# Design review: a minibinder for a Petsuvirus helicase protein

The target is a helicase superfamily 1/2 ATP-binding protein from an unclassified Petsuvirus, or possibly one domain of it.

Target sequence: MRLYIVERTDSVGYDEYDSCVVAALSESDAKYEATELWSKYDPVTVKFIGIADSKEPGVIHSSFNAG

Starting minibinder, 94 residues: QSYRERRRAFVELLRIINDIIKEILRRFGITDPAEIIRVLQQKAAFRDRLQRRIVDEPESAPFTETVNLTLPNGTVATVTVVRVNGVVTVTAVV

Modelled complex:
């Protein structure tokens, strides 16, 4: 699996996630996995950050803005 | 419902609740971001209880969670979230 960081590109409000780390096979798959935290209307960027030995895709870490 | 779907549902519910609170504050003329955040921070424990209810418990398990929010003018708003027969309802009373 590849590792991606997915980050919001707009203003992130109180009680919202601002970023996550995703295990996925591609950037498009990483963006799909990030819908665990955001809707399709929440703009994000996806950046490859490394390789993982994870056997399953998914969000493995997330950053929550609680003030 | 999978873990992913439950977590998505919690995040959407939280967004809805915060939008309701912000609309109440706007109707009271409260638009300063710092004042809004201070009100939203009053529900931190309520948010954590909702997360457990939505993410960690079965969809069929009923619950009621309530929080009182003191607005800058001293008025109290009460937010209640209820799950009955898998249907989640949010109400707010000023």
């Amino acid at each position: 699996m590849r590792l991606y960081i997915v980050e919001r590109t707009d203003s992130v409000g109180y009680d919202e996630y601002d970023s996550c780390v995703v295990a996925a096979l591609s950037e498009s798959d990483a963006k799909y996995e990030a819908t665990e935290l955001w809707s399709k209307y929440d703009p994000v960027t996806v950046k490859f950050i490394g390789i993982a030995d994870s056997k399953e895709p998914g969000v493995i870490h997330s950053s929550f803005n609680a003030g | 419902q999978s873990y992913r779907e439950r977590r998505r549902a919690f995040v959407e519910l939280l967004r809805i609740i915060n939008d309701i609170i912000k609309e109440i504050l706007r109707r009271f003329g409260i638009t300063d971001p710092a004042e809004i955040i201070r009100v939203l921070q009053q529900k931190a424990a309520f948010r954590d209880r909702l997360q457990r209810r939505i993410v960690d418990e079965p969809e069929s398990a009923p619950f009621t969670e309530t929080v009182n929010l003191t607005l800058p003018n001293g008025t109290v708003a009460t937010v209640t979230v209820v799950r009955v027969n898998g249907v989640v309802t949010v109400t707010a009373v000023v």

The site is rich in acidic and aromatic residues. One part centres on a target helix carrying Y32, E33, T35, E36 and L37, followed by a loop with W38, S39 and D42. Another comprises loop residue Y14 and strand residues D15, E16, Y17 and F64.

In the starting binder, helix 1 spans both parts, with R4, R7 and R8 around target E36, and V11, L14, R15 and N18 along the target's Y14 to Y17 stretch. Helix 2 sets I37, L40 and Q41 against target Y14 and pairs K43 and R47 with target D15.

All structures and binding effects described here are computed, not measured. Each round edits the parent, meaning the best design so far, and is compared with it.

## Round 1: L14M

L14M, in binder helix 1, is expected to reduce affinity sharply. The parent's leucine rests against target D15 and F64, whereas the methionine variant cannot be placed reliably on the target. Methionine is also hydrophobic, but longer and more flexible, so shape may matter here as well as nonpolar character. The starting design remains the parent.

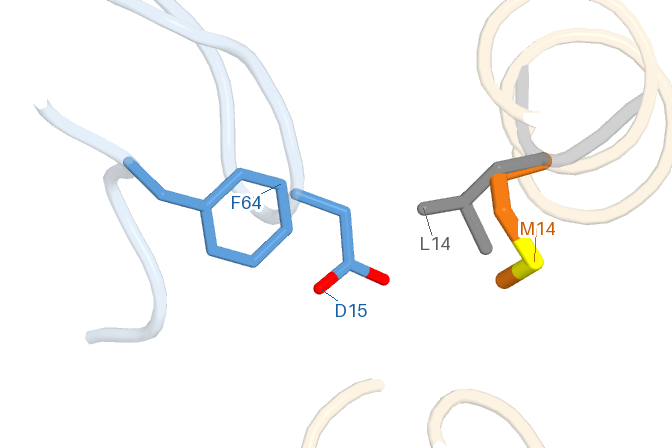
L14M overlaid on the parent's pose near target D15 and F64, with the old side chain gray, the new one orange and target residues blue. Throughout, dashed lines are the polar contacts of just the one model drawn; the text counts only contacts that most of the models share.

## Round 2: L40H

With L40H in helix 2, predicted affinity is much lower. Leucine lies against target Y14 in the parent, and no dependable complex emerges with histidine. A rigid, polar ring is plausibly a poor substitute for an aliphatic surface beside this tyrosine. L40 stays.

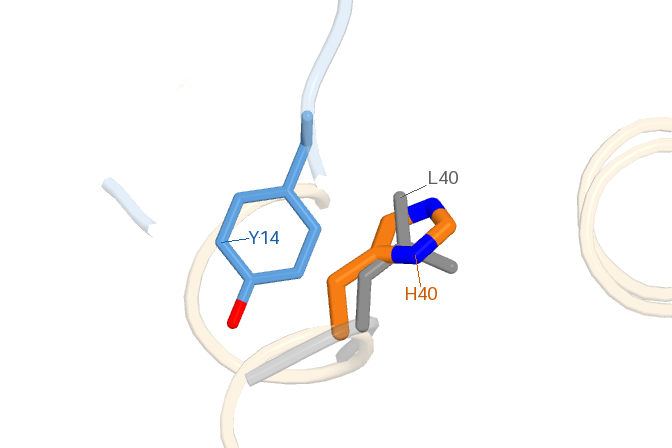
L40H superimposed on the parent's pose, beside target Y14.

## Round 3: R7K

R7K, in helix 1, is predicted to boost binding. Arginine hydrogen-bonds to target Y17 and S62, touches E36 and L37, and forms a salt bridge with E36. Lysine keeps the Y17 hydrogen bond and lies against both Y17 and E36, giving up the other interactions.

Nearby, binder Y3 gains contact with target E36, and binder R4 trades its hydrogen bonds to target T35 and the Y32 backbone for one to the Y32 side chain. A smaller group may fit better between target Y17 and E36, even at the cost of a salt bridge. R7K is carried forward.

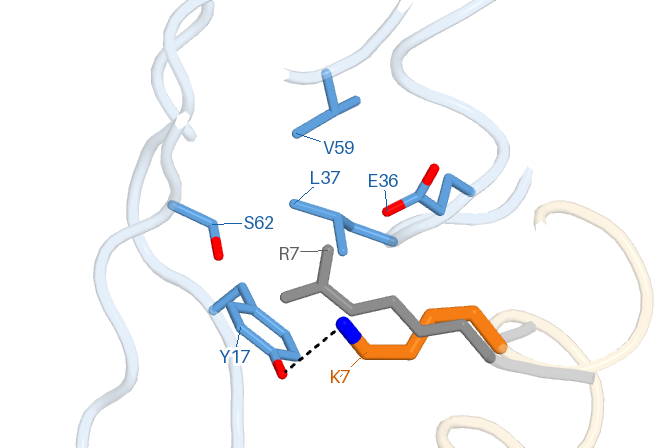
R7K among target Y17, E36, L37, V59 and S62.

## Round 4: N18R

N18R is expected to hurt binding badly. In helix 1 of the parent, asparagine hydrogen-bonds to target D15 and the backbone of Y14. Arginine keeps the backbone bond but leaves D15 for E16, where it packs and forms a salt bridge.

Binder K7 also loses its hydrogen bond to target Y17, and binder L14 its contact with D15. The longer side chain may shift the helix, costing more than the new charge pair returns. The edit is dropped.

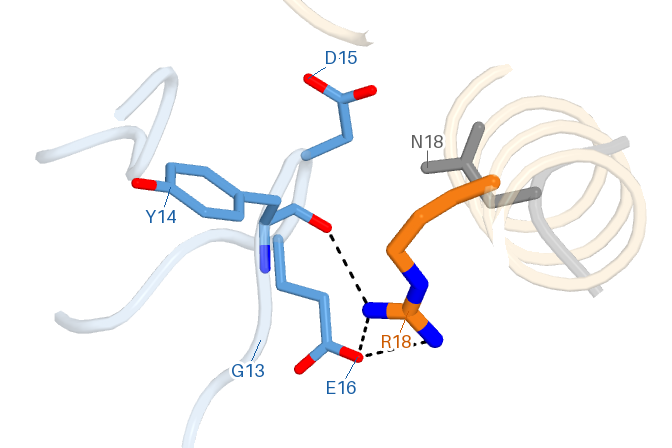
N18R with target G13, Y14, D15 and E16.

## Round 5: R8G

Predicted affinity falls steeply with the binder edit R8G. In the parent, this residue's backbone hydrogen-bonds to the backbone of target E36, while the variant has no trustworthy placement. Glycine could make the same bond, so that contact alone does not explain the result. Its flexibility may destabilize helix 1, and it leaves no side chain to face the acidic surface. The parent stands.

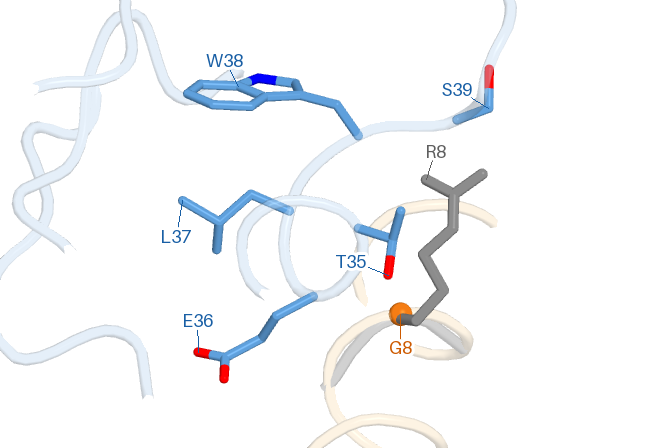
R8G laid over the parent's pose, with target T35, E36, L37, W38 and S39.

## Round 6: L14I

L14I is predicted to diminish binding and is not kept. Both leucine and isoleucine sit against target D15, so the contacts do not account for the difference. Isoleucine branches closer to the backbone, which may suit helix 1 or the available space less well.

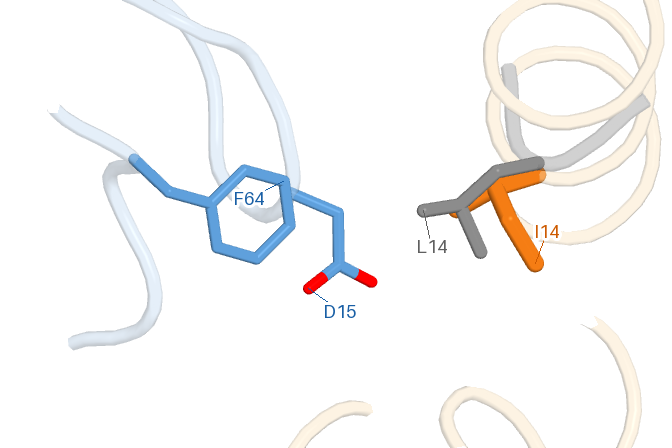
L14I next to target D15 and F64.

## Round 7: R15N and Q41Y

Together, R15N and Q41Y are expected to reduce affinity greatly. Binder R15, in helix 1, forms salt bridges with target E16 and D42 despite the nearby positive charge of target R8. Binder Q41, in helix 2, leans on target Y14.

The variant's binding mode is uncertain. Asparagine removes the charge and tyrosine may crowd target Y14, but their effects cannot be separated. Neither edit is retained.

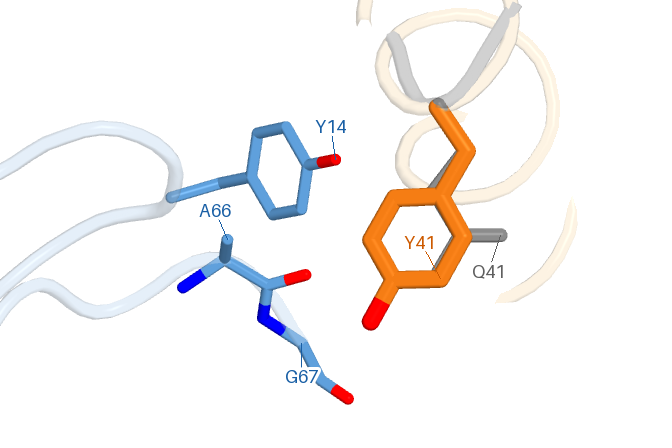
Q41Y overlaid on the parent's pose, with target Y14, A66 and G67.

## Round 8: E12A and K43E

Predicted affinity is far lower with E12A and K43E, and both are discarded. In the parent, E12 of helix 1 sits near the like-charged target D42, and K43 of helix 2 forms a salt bridge with target D15. The variant yields no convincing complex.

Alanine should relieve one repulsion, while glutamate would create another at target D15. The charge reversal is the likelier cause on chemical grounds, though this round does not isolate it.

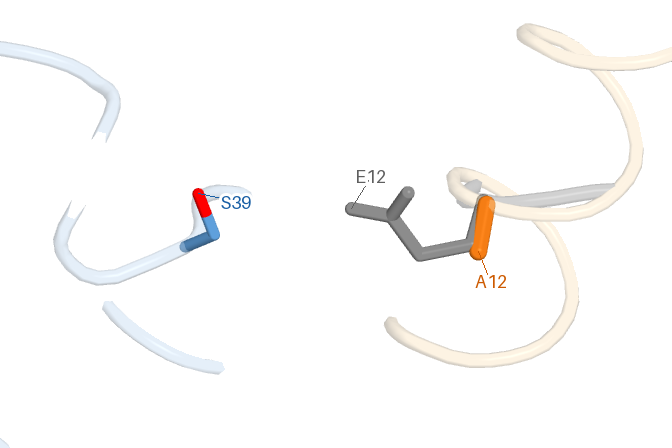
E12A superimposed on the parent's pose, near target S39.

## Round 9: N18R and Q41M

Combining N18R with Q41M is predicted to diminish binding severely. The parent's N18 hydrogen-bonds to target D15 and the Y14 backbone, and its Q41 touches Y14. The replacements' contacts cannot be assigned with confidence. N18R does badly alone in round 4, so methionine evidently fails to rescue it, but its own effect is unknown. The parent is unchanged.

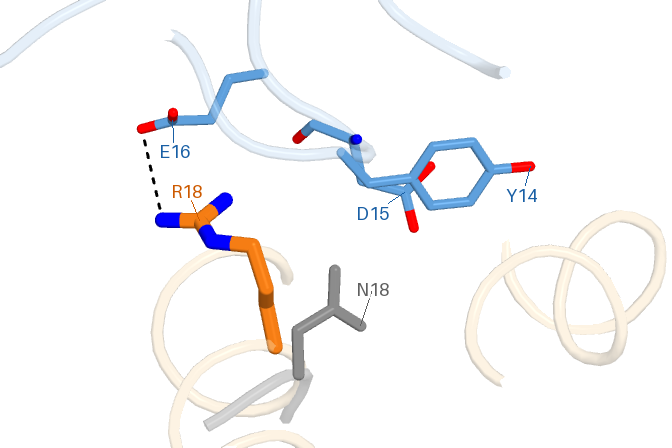
N18R alongside target Y14, D15 and E16.

## Round 10: R4S

R4S, near the start of helix 1, is expected to hurt binding. Arginine hydrogen-bonds to target Y32 and lies along Y32 and E36. Serine touches and hydrogen-bonds to E36 but no longer reaches Y32, and binder Y3 loses its E36 contact. The short, neutral side chain probably covers too little of this acidic helix. R4 is kept.

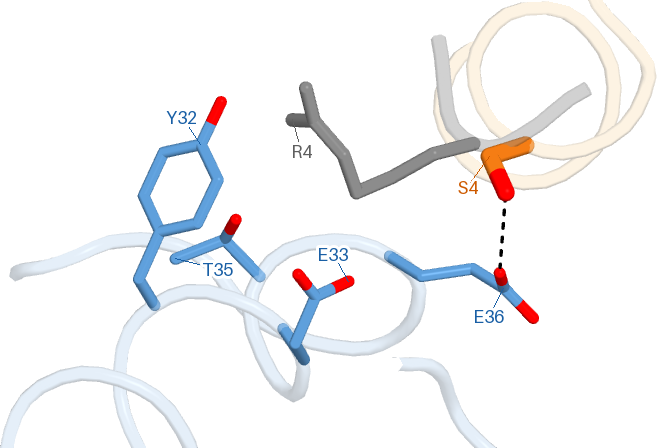
R4S facing target Y32, E33, T35 and E36.

## Round 11: R4Q

With R4Q, predicted affinity is much lower, so arginine again stays. Glutamine makes a hydrogen bond to target E33 in place of arginine's contacts with Y32 and E36, and binder Y3 also parts from E36.

Serine and glutamine both give up positive charge and contact with target Y32. Glutamine additionally leaves E36, which may explain its larger penalty.

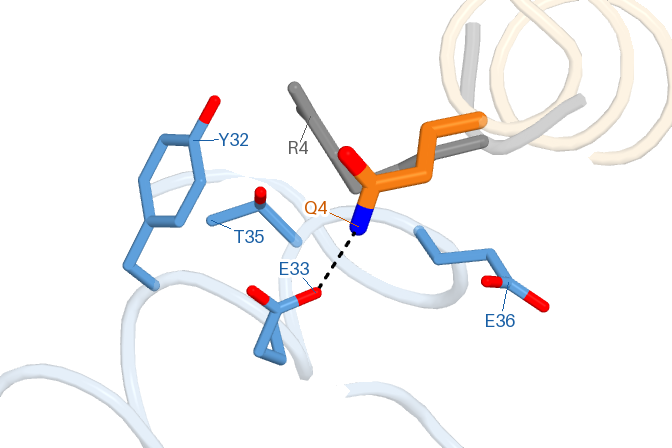
R4Q facing target Y32, E33, T35 and E36.

## Round 12: Y3Q and Q41F

The pair Y3Q and Q41F is expected to reduce affinity sharply. In the parent, Y3 of helix 1 meets target E36 and Q41 of helix 2 meets target Y14. The variant does not settle into a credible position. Removing an aromatic ring from one helix, adding one to the other, or both could be responsible. Neither edit goes forward.

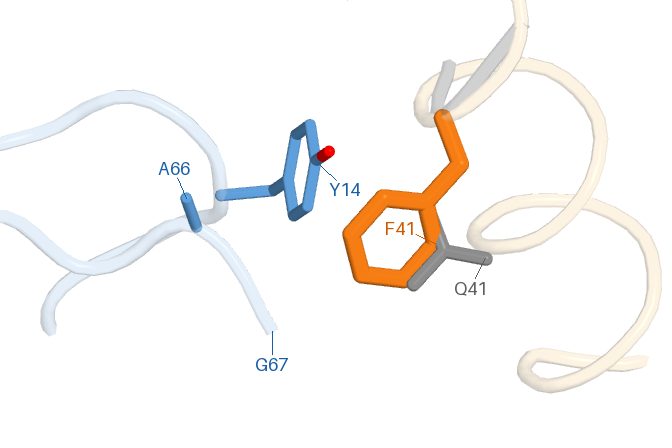
Q41F laid over the parent's pose, with target Y14, A66 and G67.

## Round 13: L14F

A large drop in predicted affinity follows L14F. Leucine contacts target D15 in the parent, and the phenylalanine variant has no reliable docking arrangement. The ring may be too bulky. Taken with methionine and isoleucine, this suggests that the position depends on leucine's particular shape, and L14 is retained.

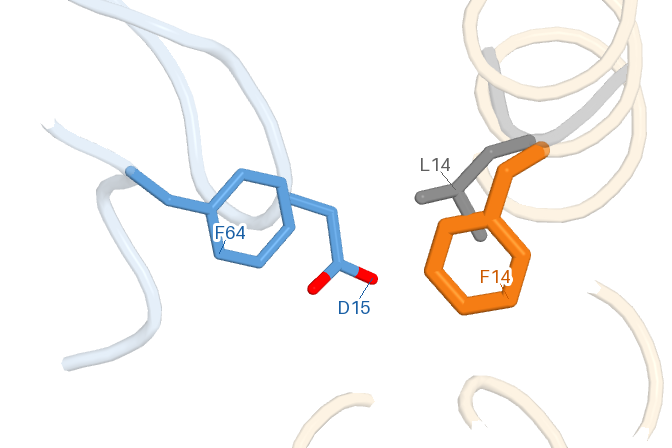
L14F overlaid on the parent's pose, near target D15 and F64.

## Round 14: K7A and R15Q

K7A with R15Q is expected to hurt binding severely. The parent's K7 hydrogen-bonds to target Y17 and rests against Y17 and E36, while its R15 pairs with target E16 and D42. Where the variant sits is unclear. Both edits strip positive charge from helix 1, plausibly loosening separate parts of the interface, but neither can be blamed alone. Both are dropped.

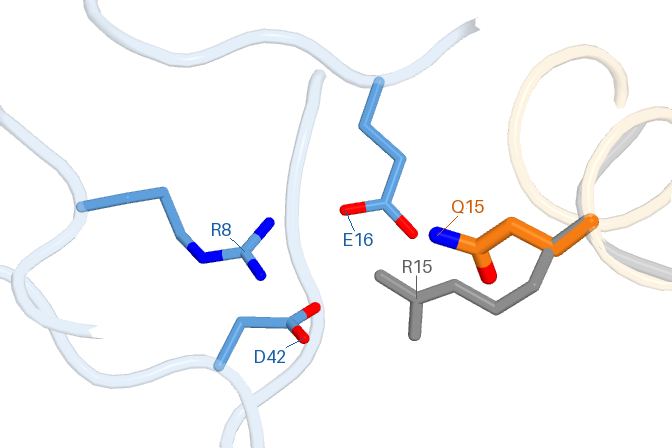
R15Q superimposed on the parent's pose, with target R8, E16 and D42.

## Round 15: K7H and R8K

The binder edits K7H and R8K are together expected to enhance affinity. Histidine preserves lysine's hydrogen bond to target Y17 and its packing against Y17 and E36, and adds a hydrogen bond to E36. At position 8, the backbone bond to target E36 gives way to lysine lying against E36 and hydrogen-bonding to the T35 backbone.

Binder R4 loses its bond to the target Y32 side chain but gains bonds to T35 and the backbones of Y32 and E33. Binder Y3 leaves target E36, and binder V11 leaves Y17. Richer hydrogen bonding along the target helix may explain the gain, though neither edit can be credited separately. This variant becomes the parent.

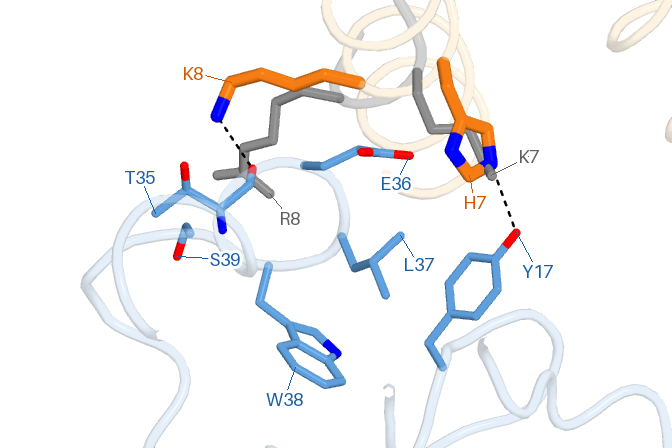
K7H and R8K among target Y17, T35, E36, L37, W38 and S39.

## Round 16: R47A

R47A, in helix 2, is predicted to diminish binding greatly. Arginine forms a salt bridge with target D15 and lies against F64. Alanine has neither the charge nor the reach for those roles, which may be why the variant cannot be positioned with confidence. The edit is rejected.

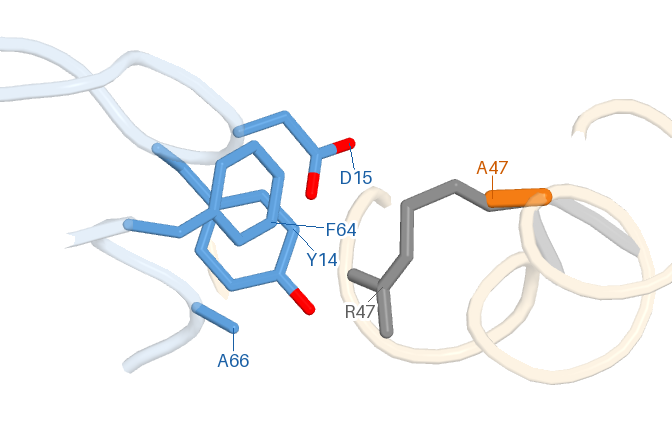
R47A laid over the parent's pose, with target Y14, D15, F64 and A66.

## Round 17: L40R

Predicted affinity is far lower with L40R. The parent's leucine sits against target Y14, and the arginine variant gives no dependable complex. Although the site is acidic, positive charge does not suit every position. As with histidine, the result suggests a preference for a nonpolar side chain here, and leucine stays.

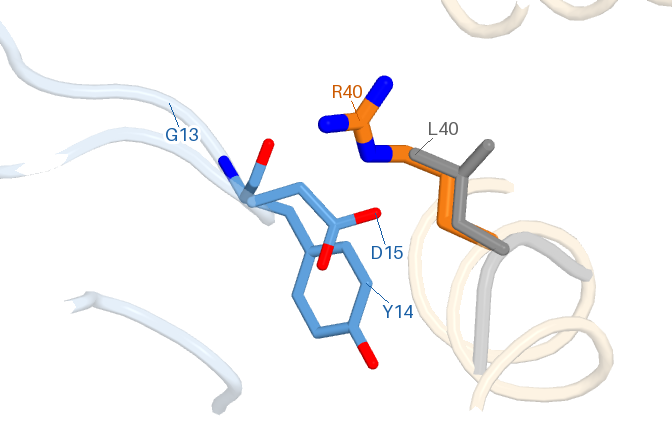
L40R overlaid on the parent's pose, near target G13, Y14 and D15.

## Round 18: R47Y

R47Y is expected to reduce affinity steeply. Tyrosine could in principle take over arginine's contact with target F64, but it cannot form the salt bridge with D15, and the variant's placement is unresolved. An aromatic ring appears insufficient at this position. The parent keeps R47.

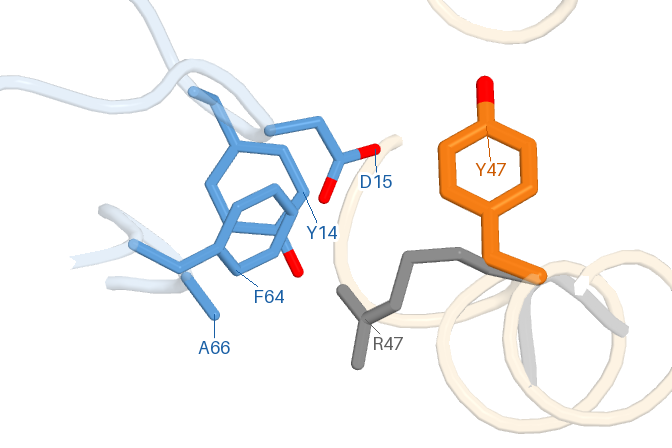
R47Y superimposed on the parent's pose, with target Y14, D15, F64 and A66.

## Round 19: R47M

R47M is expected to hurt binding badly and is set aside. Methionine offers a long, flexible chain that might reach target F64 as arginine does, but no charge for D15, and no reliable binding geometry emerges. Alanine, tyrosine and methionine all lack that charge, which points to the salt bridge as a likely requirement.

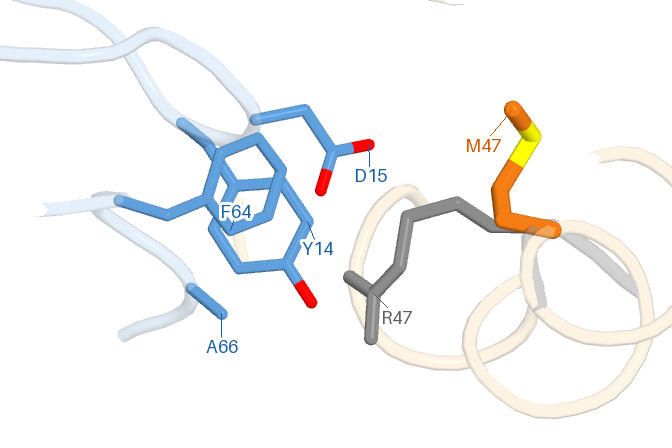
R47M laid over the parent's pose, with target Y14, D15, F64 and A66.

## The resulting design

The best design comes from round 15. It differs from the start by R7H and R8K, and its predicted affinity is much higher.

Final sequence: QSYRERHKAFVELLRIINDIIKEILRRFGITDPAEIIRVLQQKAAFRDRLQRRIVDEPESAPFTETVNLTLPNGTVATVTVVRVNGVVTVTAVV

Its interface is modelled with confidence. In it, binder R4 also forms a salt bridge with target E33, and binder V11 rests against target L37.

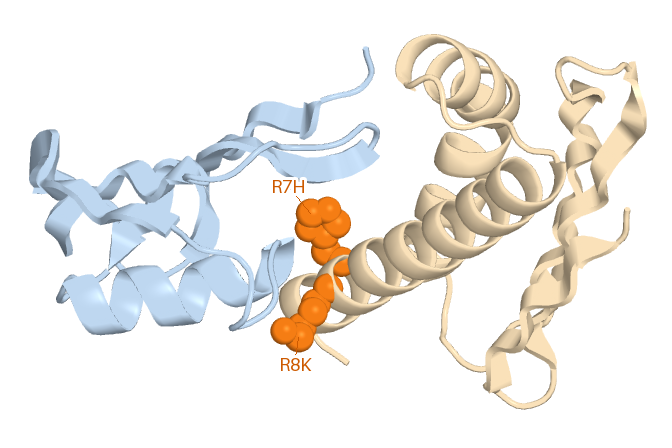
The whole final complex, with the target pale blue, the binder pale orange and side chains that differ from the start shown as orange spheres.

## What this target wants from a binder

The predictions favor long, positive side chains placed against the target's acids. The clearest cases are binder R4, along target Y32, E33 and E36, and binder R47, between target D15 and F64. Binder R15 pairs with target E16 and D42, and binder K43 with D15, but evidence for their importance comes only from paired edits.

Around target Y17, T35 and E36, the favored binder combination is H7 with K8, smaller than the original arginines yet still able to pack and hydrogen-bond. Leucine is preferred at binder position 14, against target D15 and F64, and at position 40, against target Y14. Short, polar N18 in the binder suits target D15. Binder Q41 is a reasonable default beside target Y14, though it is never changed alone.

In the binder, the predictions argue against neutral replacements at 4 or 47, other hydrophobic shapes at 14, polar or charged residues at 40, glycine at 8 and arginine at 18. A new salt bridge or hydrogen bond is best judged together with the contacts it displaces.